The target is a peptidoglycan binding-like domain-containing protein from the Pseudomonas syringae group: MLATNLPSVSWFQQQLARLGWSTPQTGELDTATRQVIAAFQMHYRPARFYGEPDTQSAAILQVLNHLK

The starting binder is an antibody Fv: VH: EVQLVESGGGLVQPGGSLRLSCSASGFNFSDSYMHWVRQVPGKGLVWISFTGPFPDFTAYADSVRGRFIISRDNAKNTLYLEMNNLRGEDTAVYYCARETPHSGDWGQGTLVTVSS VL: DIQLTQSPDSLAVSLGERATINCKSSQSSGDLLILTMNLNWYQQRPGQPPRLLIHWGSGRASGVPDRFSGSGFGTDFTLTITSLQAEDVAIYYCQQLSRNSDTFGQGTKLEIK

The predicted pose of the binder on its target:
């Protein structure tokens, strides 16, 4: 099931860490978090790597962590 | 308030050059994908180029590749389009546009006319 | 190079009724993890620059009424406008975003019948 709402920054930080990415757990869209999100997007959704949460990135994270 | 103000348009002869500028305010310019899009009056939108925030990543429409150069100056919050070897089909209103995953903002455009 | 074909080229719809605009991409997603393409919708009212209506990754843009909605997957996408109002008279464009280029559809003119 793919995400239909935009999850929190904290959710993104947690899911990226679960996938094995070194990610701050601050709940804030700080510079380090933006960089990890952008690197993730470059890998899995290279059409755009904004460095910001979006619902497509959330869906990809959810699927990847489900397969793990 | 997001503002994008294009400038530098004008009348130029075929084979000539122009440099367009887009002054940006009201957002973190360095974090945004920035675009140039053109529109012949009464016709549809035609994408020209974008530049991304990380890494410095650029792309061009085939019709302008090798003639147009997009660049950005994050210190000045300014987007540029250097247009070389201009042709009649380059006549259009040129828009500066911001892309984020949550919003899209456009300027009012600047007219470029390529005519003998 | 991706081509986007919108249909119809123009339509007239009565006030309060539903308008449907289609956009078809020449290139399938190829993204096996996501069913939707990177496809935005824009509104351009006469004499104005375009305005984002629907972002592919976030849905309706800020300030866009909920009578505007986007759907689709693969190569086929739809913009739906319910409860059509006079201010909805505009040209509507789809845009496909890709890593190395973007493409706009040719536009669909919406008029009040």
């Amino acid at each position: 099931m793919l995400a239909t709402n935009l999850p929190s920054v904290s959710w993104f930080q947690q899911q990226l860490a679960r996938l094995g990415w070194s990610t701050p757990q601050t709940g804030e869209l700080d510079t380090a978090t933006r960089q990890v999100i952008a690197a993730f997007q470059m890998h899995y959704r290279p059409a755009r790597f904004y460095g910001e949460p979006d619902t497509q990135s959330a869906a990809i994270l959810q699927v990847l962590n489900h397969l793990k | 308030e997001v503002q994008l103000v294009e400038s530098g348009g004008g009348l130029v002869q075929p084979g000539g050059s122009l440099r367009l500028s887009c002054s940006a305010s009201g957002f973190n310019f360095s974090d945004s994908y920035m675009h140039w899009v053109r529109q012949v009056p009464g016709k549809g939108l035609v994408w020209i180029s974008f530049t991304g925030p990380f890494p410095d990543f650029t792309a061009y429409a085939d019709s302008v590749r090798g003639r147009f150069i997009i660049s950005r100056d994050n210190a000045k919050n300014t987007l540029y389009l250097e247009m070389n070897n201009l042709r009649g089909e380059d006549t259009a209103v040129y828009y500066c546009a911001r892309e984020t995953p949550h919003s899209g903002d456009w300027g009012q455009g600047t007219l470029v006319t390529v005519s003998s | 190079d991706i081509q986007l074909t919108q249909s119809p080229d123009s339509l007239a719809v009565s006030l309060g009724e539903r308008a449907t605009i289609n956009c078809k991409s020449s290139q399938s997603s190829g993204d096996l993890l996501i069913l939707t393409m990177n496809l935005n919708w824009y509104q351009q009212r006469p004499g104005q620059p375009p305005r984002l209506l629907i972002h592919w990754g976030s849905g309706r843009a800020s300030g866009v009424p909920d009578r505007f909605s986007g759907s689709g997957f693969g190569t086929d996408f739809t913009l739906t406008i319910t409860s059509l109002q006079a201010e909805d008279v505009a040209i509507y464009y789809c845009q496909q975003l890709s890593r190395n280029s973007d493409t706009f559809g040719q536009g669909t003119k919406l008029e009040i019948k």

The site centers on a target loop from Arg45 to Asp54, flanked by helices bearing Arg34, Met42 and Gln56. Antibody residues carry H: or L: for heavy or light chain, target residues have no prefix, and numbering is sequential along each chain. All structures and binding effects here are computed, and only experiments could confirm them.

## Step 1: H:Asp31 and H:His102

H:Asp31 forms a salt bridge with Arg34, and H:His102 hydrogen-bonds to the Pro53 backbone. What happens on changing H:aspartate 31 to glutamate and H:histidine 102 to phenylalanine?

The variant ranks lower, with no reliable pose. Phenylalanine cannot make histidine's hydrogen bond, but either change could be responsible.

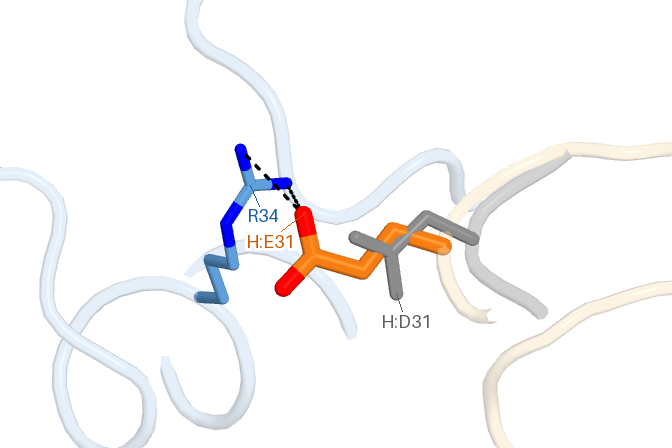
H:aspartate 31 to glutamate near Arg34, with the old side chain gray, the new orange and the target blue. Dashes in these pictures mark polar contacts in a single prediction; the text counts only contacts that most of the models share.

## Step 2: H:Asp31 and L:Asp102

These aspartates pair with Arg34 and Arg48, respectively. What about H:aspartate 31 to tyrosine with L:aspartate 102 to tryptophan?

The pair is predicted to be tolerated, ranking about level, and the parent sequence stays. Both salt bridges vanish and the pose shifts. New contacts, including a hydrogen bond from H:His102 to Glu52, may compensate.

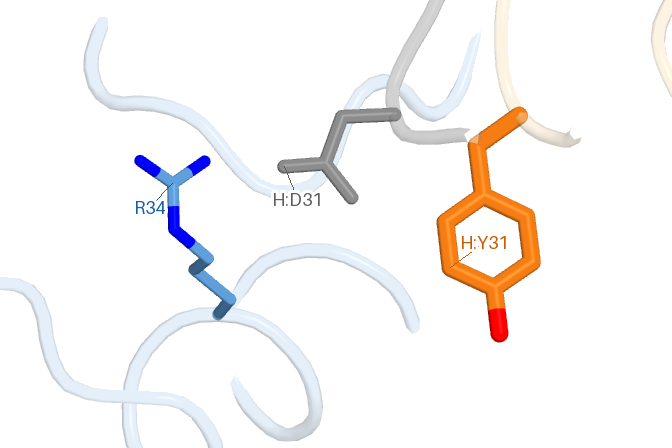
H:aspartate 31 to tyrosine near Arg34.

## Step 3: L:Leu33 and L:Leu97

L:Leu33 has no consistent target contact, while L:Leu97 rests against Arg48. How do L:leucine 33 to phenylalanine and L:leucine 97 to tryptophan fare?

The predicted effect is negative, and the pose becomes uncertain. Tryptophan may crowd Arg48, though neither change is isolated.

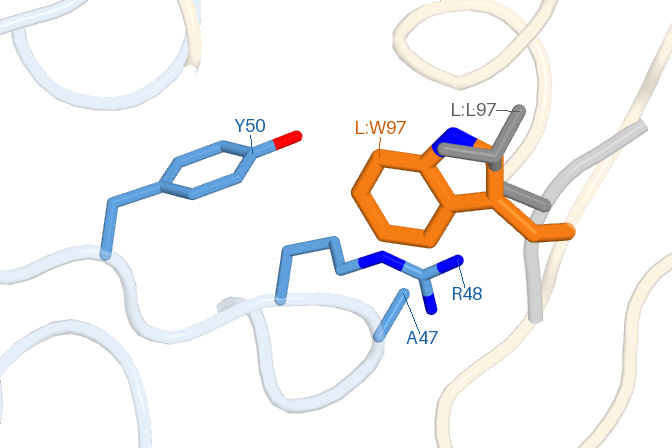
L:leucine 97 to tryptophan, overlaid on the earlier pose with Ala47, Arg48 and Tyr50.

## Step 4: L:Gly57 and L:Ser98

Their backbones hydrogen-bond to Thr55 and Arg48, respectively. What follows from L:glycine 57 to aspartate and L:serine 98 to proline?

Together they are expected to hurt, and no dependable pose emerges. Both restrict the backbone, which could disturb those bonds.

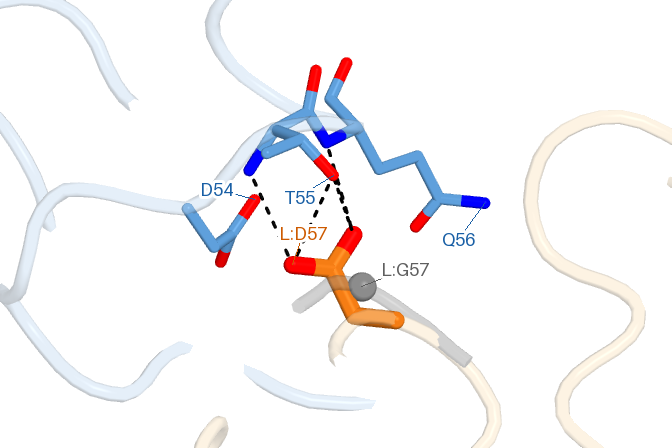
L:glycine 57 to aspartate near Asp54, Thr55 and Gln56.

## Step 5: H:Pro101

This proline lies against Tyr50 and Glu52. What does H:proline 101 to alanine do?

It is predicted to stabilize the complex and joins the parent sequence. Alanine keeps both contacts and adds a backbone hydrogen bond to Glu52, although L:His55 loses its bond to Tyr50. Unlike proline, alanine has a backbone NH to donate, which may explain the gain.

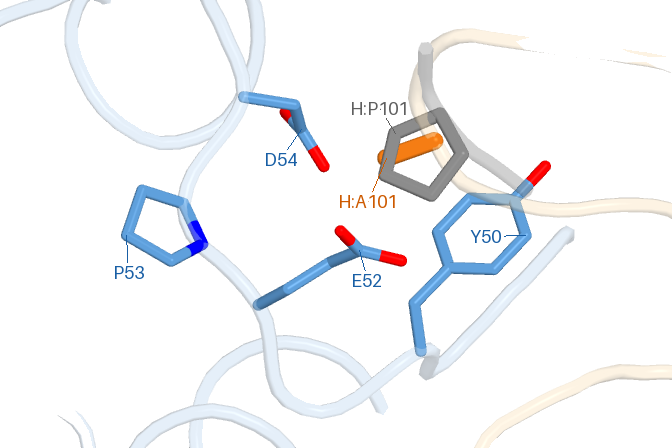
H:proline 101 to alanine near Tyr50 and Glu52.

## Step 6: H:Tyr33

This tyrosine touches Arg48 and Tyr50 and hydrogen-bonds to the Phe49 backbone. How does H:tyrosine 33 to asparagine fare?

It ranks far lower, without a trustworthy pose. Asparagine is probably too small to replace the ring's packing or reach that backbone.

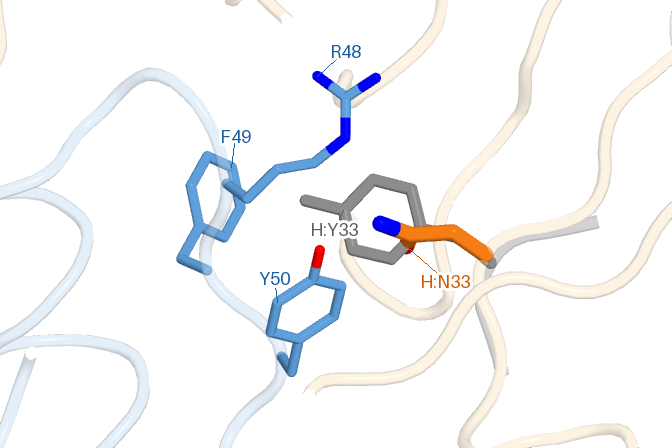
H:tyrosine 33 to asparagine near Arg48, Phe49 and Tyr50.

## Step 7: H:Asp31 and L:Met37

H:Asp31 still pairs with Arg34, and L:Met37 makes no lasting target contact. What about H:aspartate 31 to asparagine with L:methionine 37 to leucine?

The predicted effect is positive, and both carry forward. H:Asn31 trades the salt bridge for a hydrogen bond to Arg34, while L:Leu37 stays off the target. These contacts do not explain the gain.

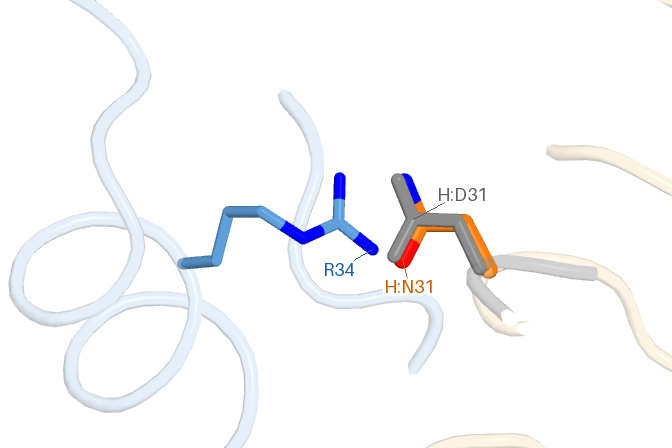
H:aspartate 31 to asparagine near Arg34.

## Step 8: L:Leu35

This CDR-L1 residue has no regular target partner. Does changing L:leucine 35 to alanine matter?

The predicted effect is neutral, and the parent sequence stands. Alanine also lacks a partner, so trimming here probably costs little.

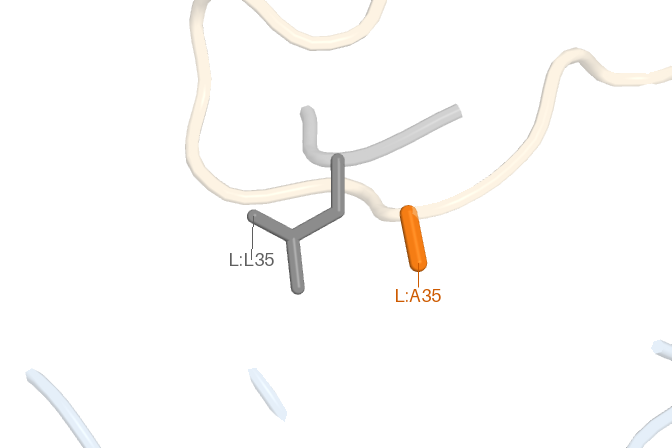
L:leucine 35 to alanine, with no target residue close enough to draw.

## Step 9: H:Asn31 and H:Ala101

These residues hydrogen-bond to Arg34 and Glu52, respectively. What comes of returning H:asparagine 31 to aspartate and H:alanine 101 to proline?

The reversal is predicted to be very damaging. The Arg34 salt bridge returns, but the backbone bond to Glu52 goes. Step 5 suggests that proline accounts for some of the loss.

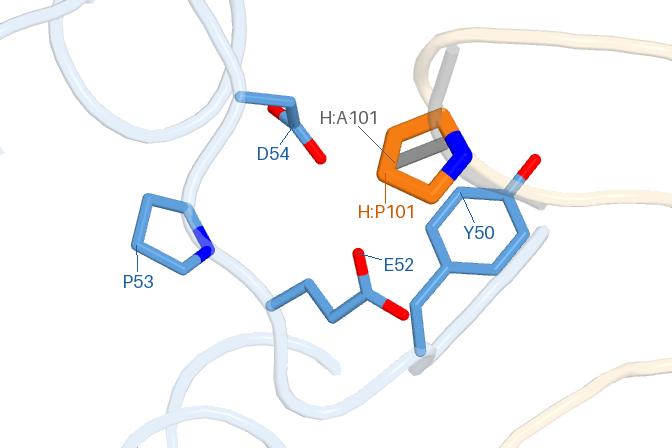
H:alanine 101 to proline near Tyr50 and Glu52.

## Step 10: H:Tyr33 and H:Phe50

Both rings press against Arg48. What happens with H:tyrosine 33 to asparagine and H:phenylalanine 50 to asparagine?

The variant ranks far lower and cannot be placed reliably. Lost aromatic packing is a likely cause, but H:Asn33 alone gives a large drop, leaving the role of H:Phe50 unresolved.

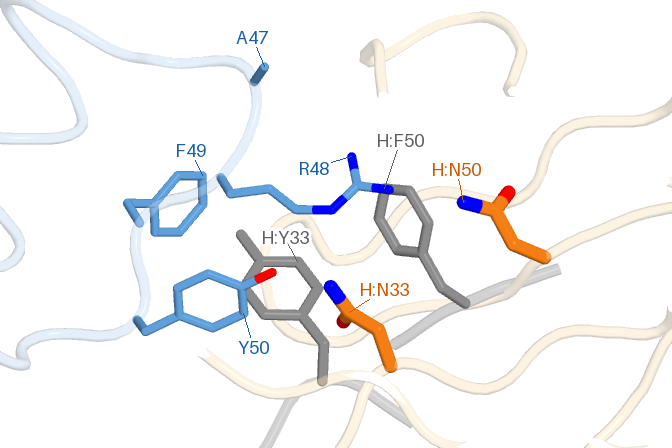
H:tyrosine 33 and H:phenylalanine 50 to asparagine near Arg48, Phe49 and Tyr50.

## Step 11: H:Ser32

This CDR-H1 serine makes no persistent target contact. What about H:serine 32 to tyrosine?

It is expected to hurt greatly. The ring only grazes Glu52, while hydrogen bonds from H:Asn31 to Arg34 and L:Asn38 to Gln56 disappear. Its bulk may displace the surrounding interface.

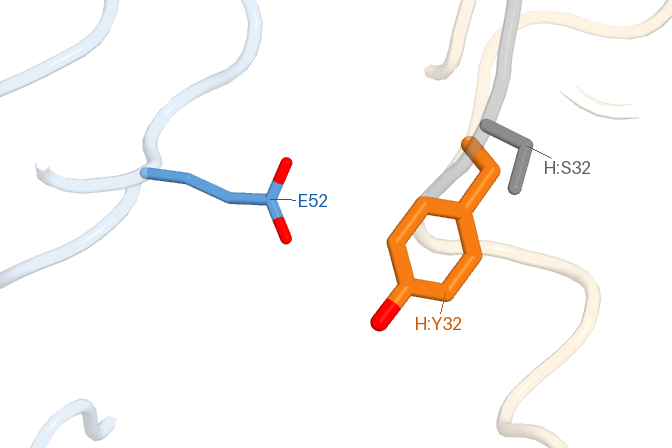
H:serine 32 to tyrosine near Glu52.

## Step 12: H:Tyr33 and H:Phe57

Both meet Phe49, the first by a hydrogen bond and the second by packing. How do H:tyrosine 33 to phenylalanine and H:phenylalanine 57 to isoleucine fare?

They are predicted to destabilize the complex. Both positions keep their packing partners, but the bond to the Phe49 backbone is lost. The missing hydroxyl is a plausible cause, though isoleucine may contribute.

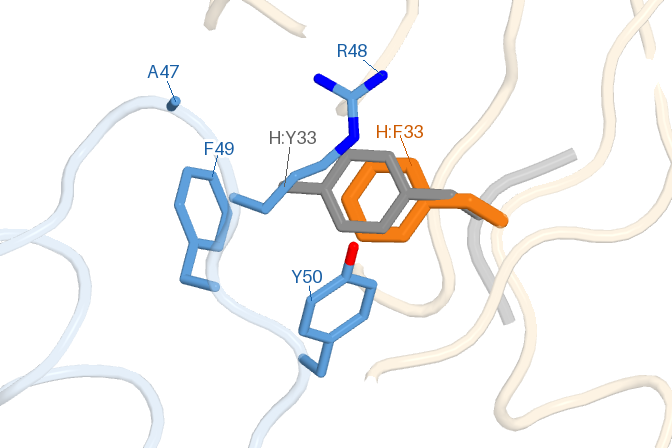
H:tyrosine 33 to phenylalanine near Arg48, Phe49 and Tyr50.

## Step 13: L:Trp56 and L:Ser98

L:Trp56 now lies against Tyr50, Asp54 and Gln56, and the L:Ser98 backbone bonds to Arg48. What follows from L:tryptophan 56 to glutamine and L:serine 98 to tryptophan?

The predicted effect is strongly negative. L:Gln56 hydrogen-bonds to Asp54 but leaves Tyr50, while L:Trp98 touches Ala47 and loses the Arg48 bond. The new contacts apparently cannot replace the old.

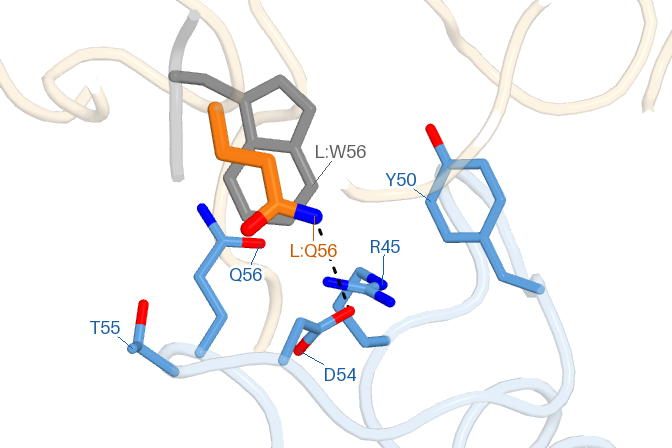
L:tryptophan 56 to glutamine near Tyr50, Asp54 and Gln56.

## Step 14: H:Ala101 and L:Ile34

H:Ala101 meets Tyr50 and Glu52, while L:Ile34 touches Gln56. What about H:alanine 101 to proline with L:isoleucine 34 to leucine?

This ranks lower. Proline again forfeits the backbone bond to Glu52, and L:Leu34 loses touch with Gln56. Either loss could matter.

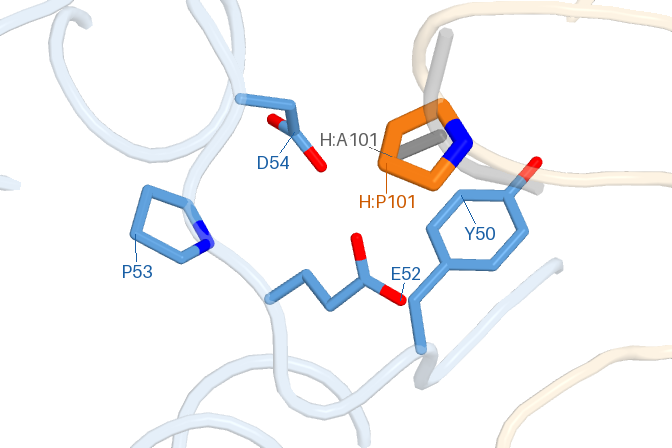
H:alanine 101 to proline near Tyr50, Glu52, Pro53 and Asp54.

## Step 15: H:Gly52 and H:Pro55

In CDR-H2, H:Gly52 has no stable target contact, and H:Pro55 touches Met42 and Phe49. What do H:glycine 52 to serine and H:proline 55 to isoleucine bring?

They are predicted to be advantageous, and both enter the parent sequence. H:Ser52 reaches Phe49, and H:Ile55 keeps both partners. Fuller coverage of this hydrophobic patch may outweigh the contacts lost with Arg34 and between H:Phe57 and Phe49.

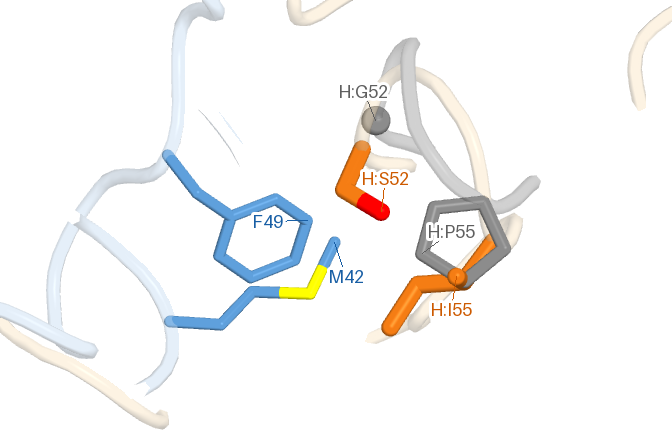
H:proline 55 to isoleucine and H:glycine 52 to serine near Met42 and Phe49.

## Step 16: L:Leu97 and L:Asn100

L:Leu97 leans on Arg48, while L:Asn100 has no settled target partner. How do L:leucine 97 to arginine and L:asparagine 100 to phenylalanine fare?

They rank far lower. L:Phe100 gains no partner. L:Arg97 hydrogen-bonds to Tyr50 but brings its positive charge near Arg48, suggesting repulsion.

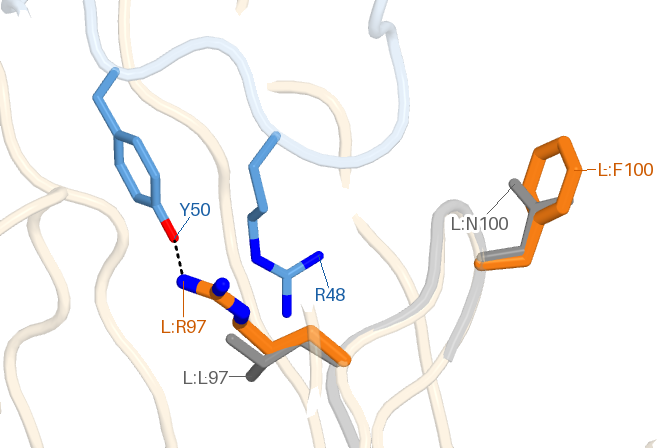
L:leucine 97 to arginine and L:asparagine 100 to phenylalanine, with Arg48 and Tyr50.

## Step 17: H:Ile55 and H:Ala101

H:Ile55 covers Met42 and Phe49. H:Ala101 touches Tyr50 and Glu52, now without its backbone bond. What about H:isoleucine 55 to valine with H:alanine 101 to serine?

The pair is expected to hurt. Valine keeps both partners, and serine swaps packing against Glu52 for a hydrogen bond. Reduced nonpolar contact at either position may be the cost.

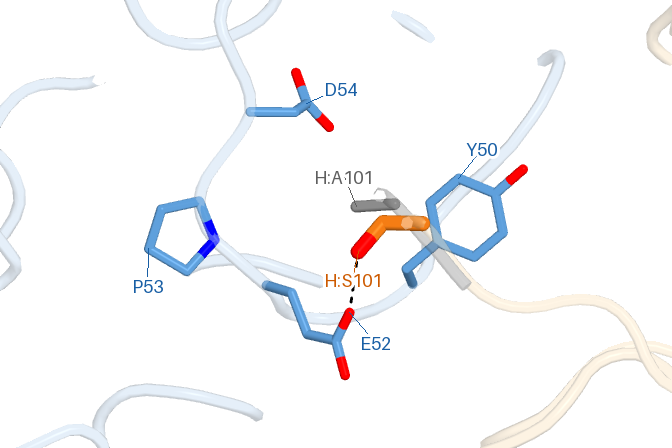
H:alanine 101 to serine near Tyr50 and Glu52.

## Step 18: L:Leu97

This leucine still adjoins Arg48. What does L:leucine 97 to arginine do alone?

It is predicted to destabilize the complex greatly. Arginine touches Arg48 and hydrogen-bonds to Tyr50, but a long, positive side chain probably fits poorly beside another arginine. This change could therefore account for step 16.

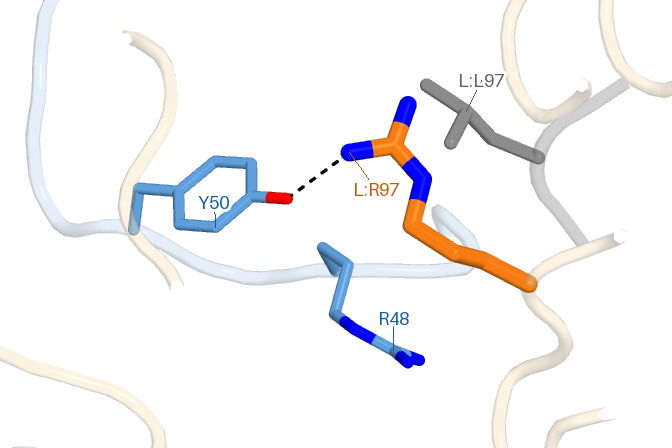
L:leucine 97 to arginine near Arg48 and Tyr50.

## What this target wants

The best design comes from step 15: VH: EVQLVESGGGLVQPGGSLRLSCSASGFNFSNSYMHWVRQVPGKGLVWISFTSPFIDFTAYADSVRGRFIISRDNAKNTLYLEMNNLRGEDTAVYYCARETAHSGDWGQGTLVTVSS VL: DIQLTQSPDSLAVSLGERATINCKSSQSSGDLLILTLNLNWYQQRPGQPPRLLIHWGSGRASGVPDRFSGSGFGTDFTLTITSLQAEDVAIYYCQQLSRNSDTFGQGTKLEIK

It carries H:Asn31, H:Ser52, H:Ile55, H:Ala101 and L:Leu37. It ranks far higher than the start, with moderate confidence in its predicted interface.

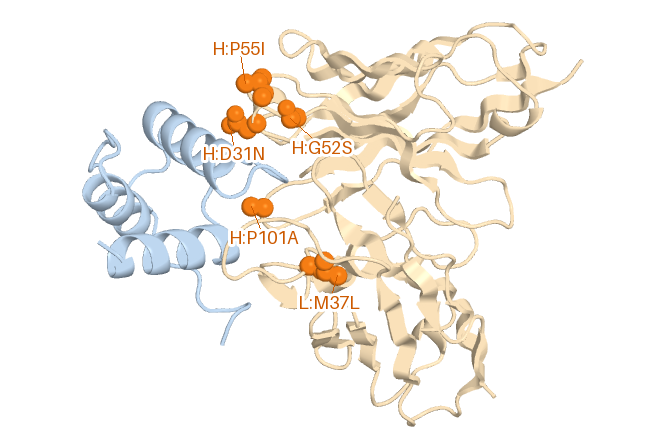
The final complex, with the target pale blue, the binder pale orange and the changed side chains as orange spheres.

The predictions favor surrounding Arg48 and Tyr50 with aromatic and nonpolar side chains, most clearly H:Tyr33, probably including its hydroxyl, and L:Leu97. H:Phe50 and L:Trp56 add packing, though neither is varied alone. H:Glu99, never varied, and L:Asp102 form salt bridges with Arg48, the latter apparently dispensable in one shifted pose.

Around this core, the predictions prefer small H:Ala101 to proline beside Glu52, and favor hydrophobic H:Ile55 together with H:Ser52 over Met42 and Phe49. A salt bridge to Arg34 appears optional. They argue against shrinking H:Tyr33, placing a bulky ring at H:Ser32, or putting arginine beside Arg48 in place of L:Leu97, even when it adds a hydrogen bond.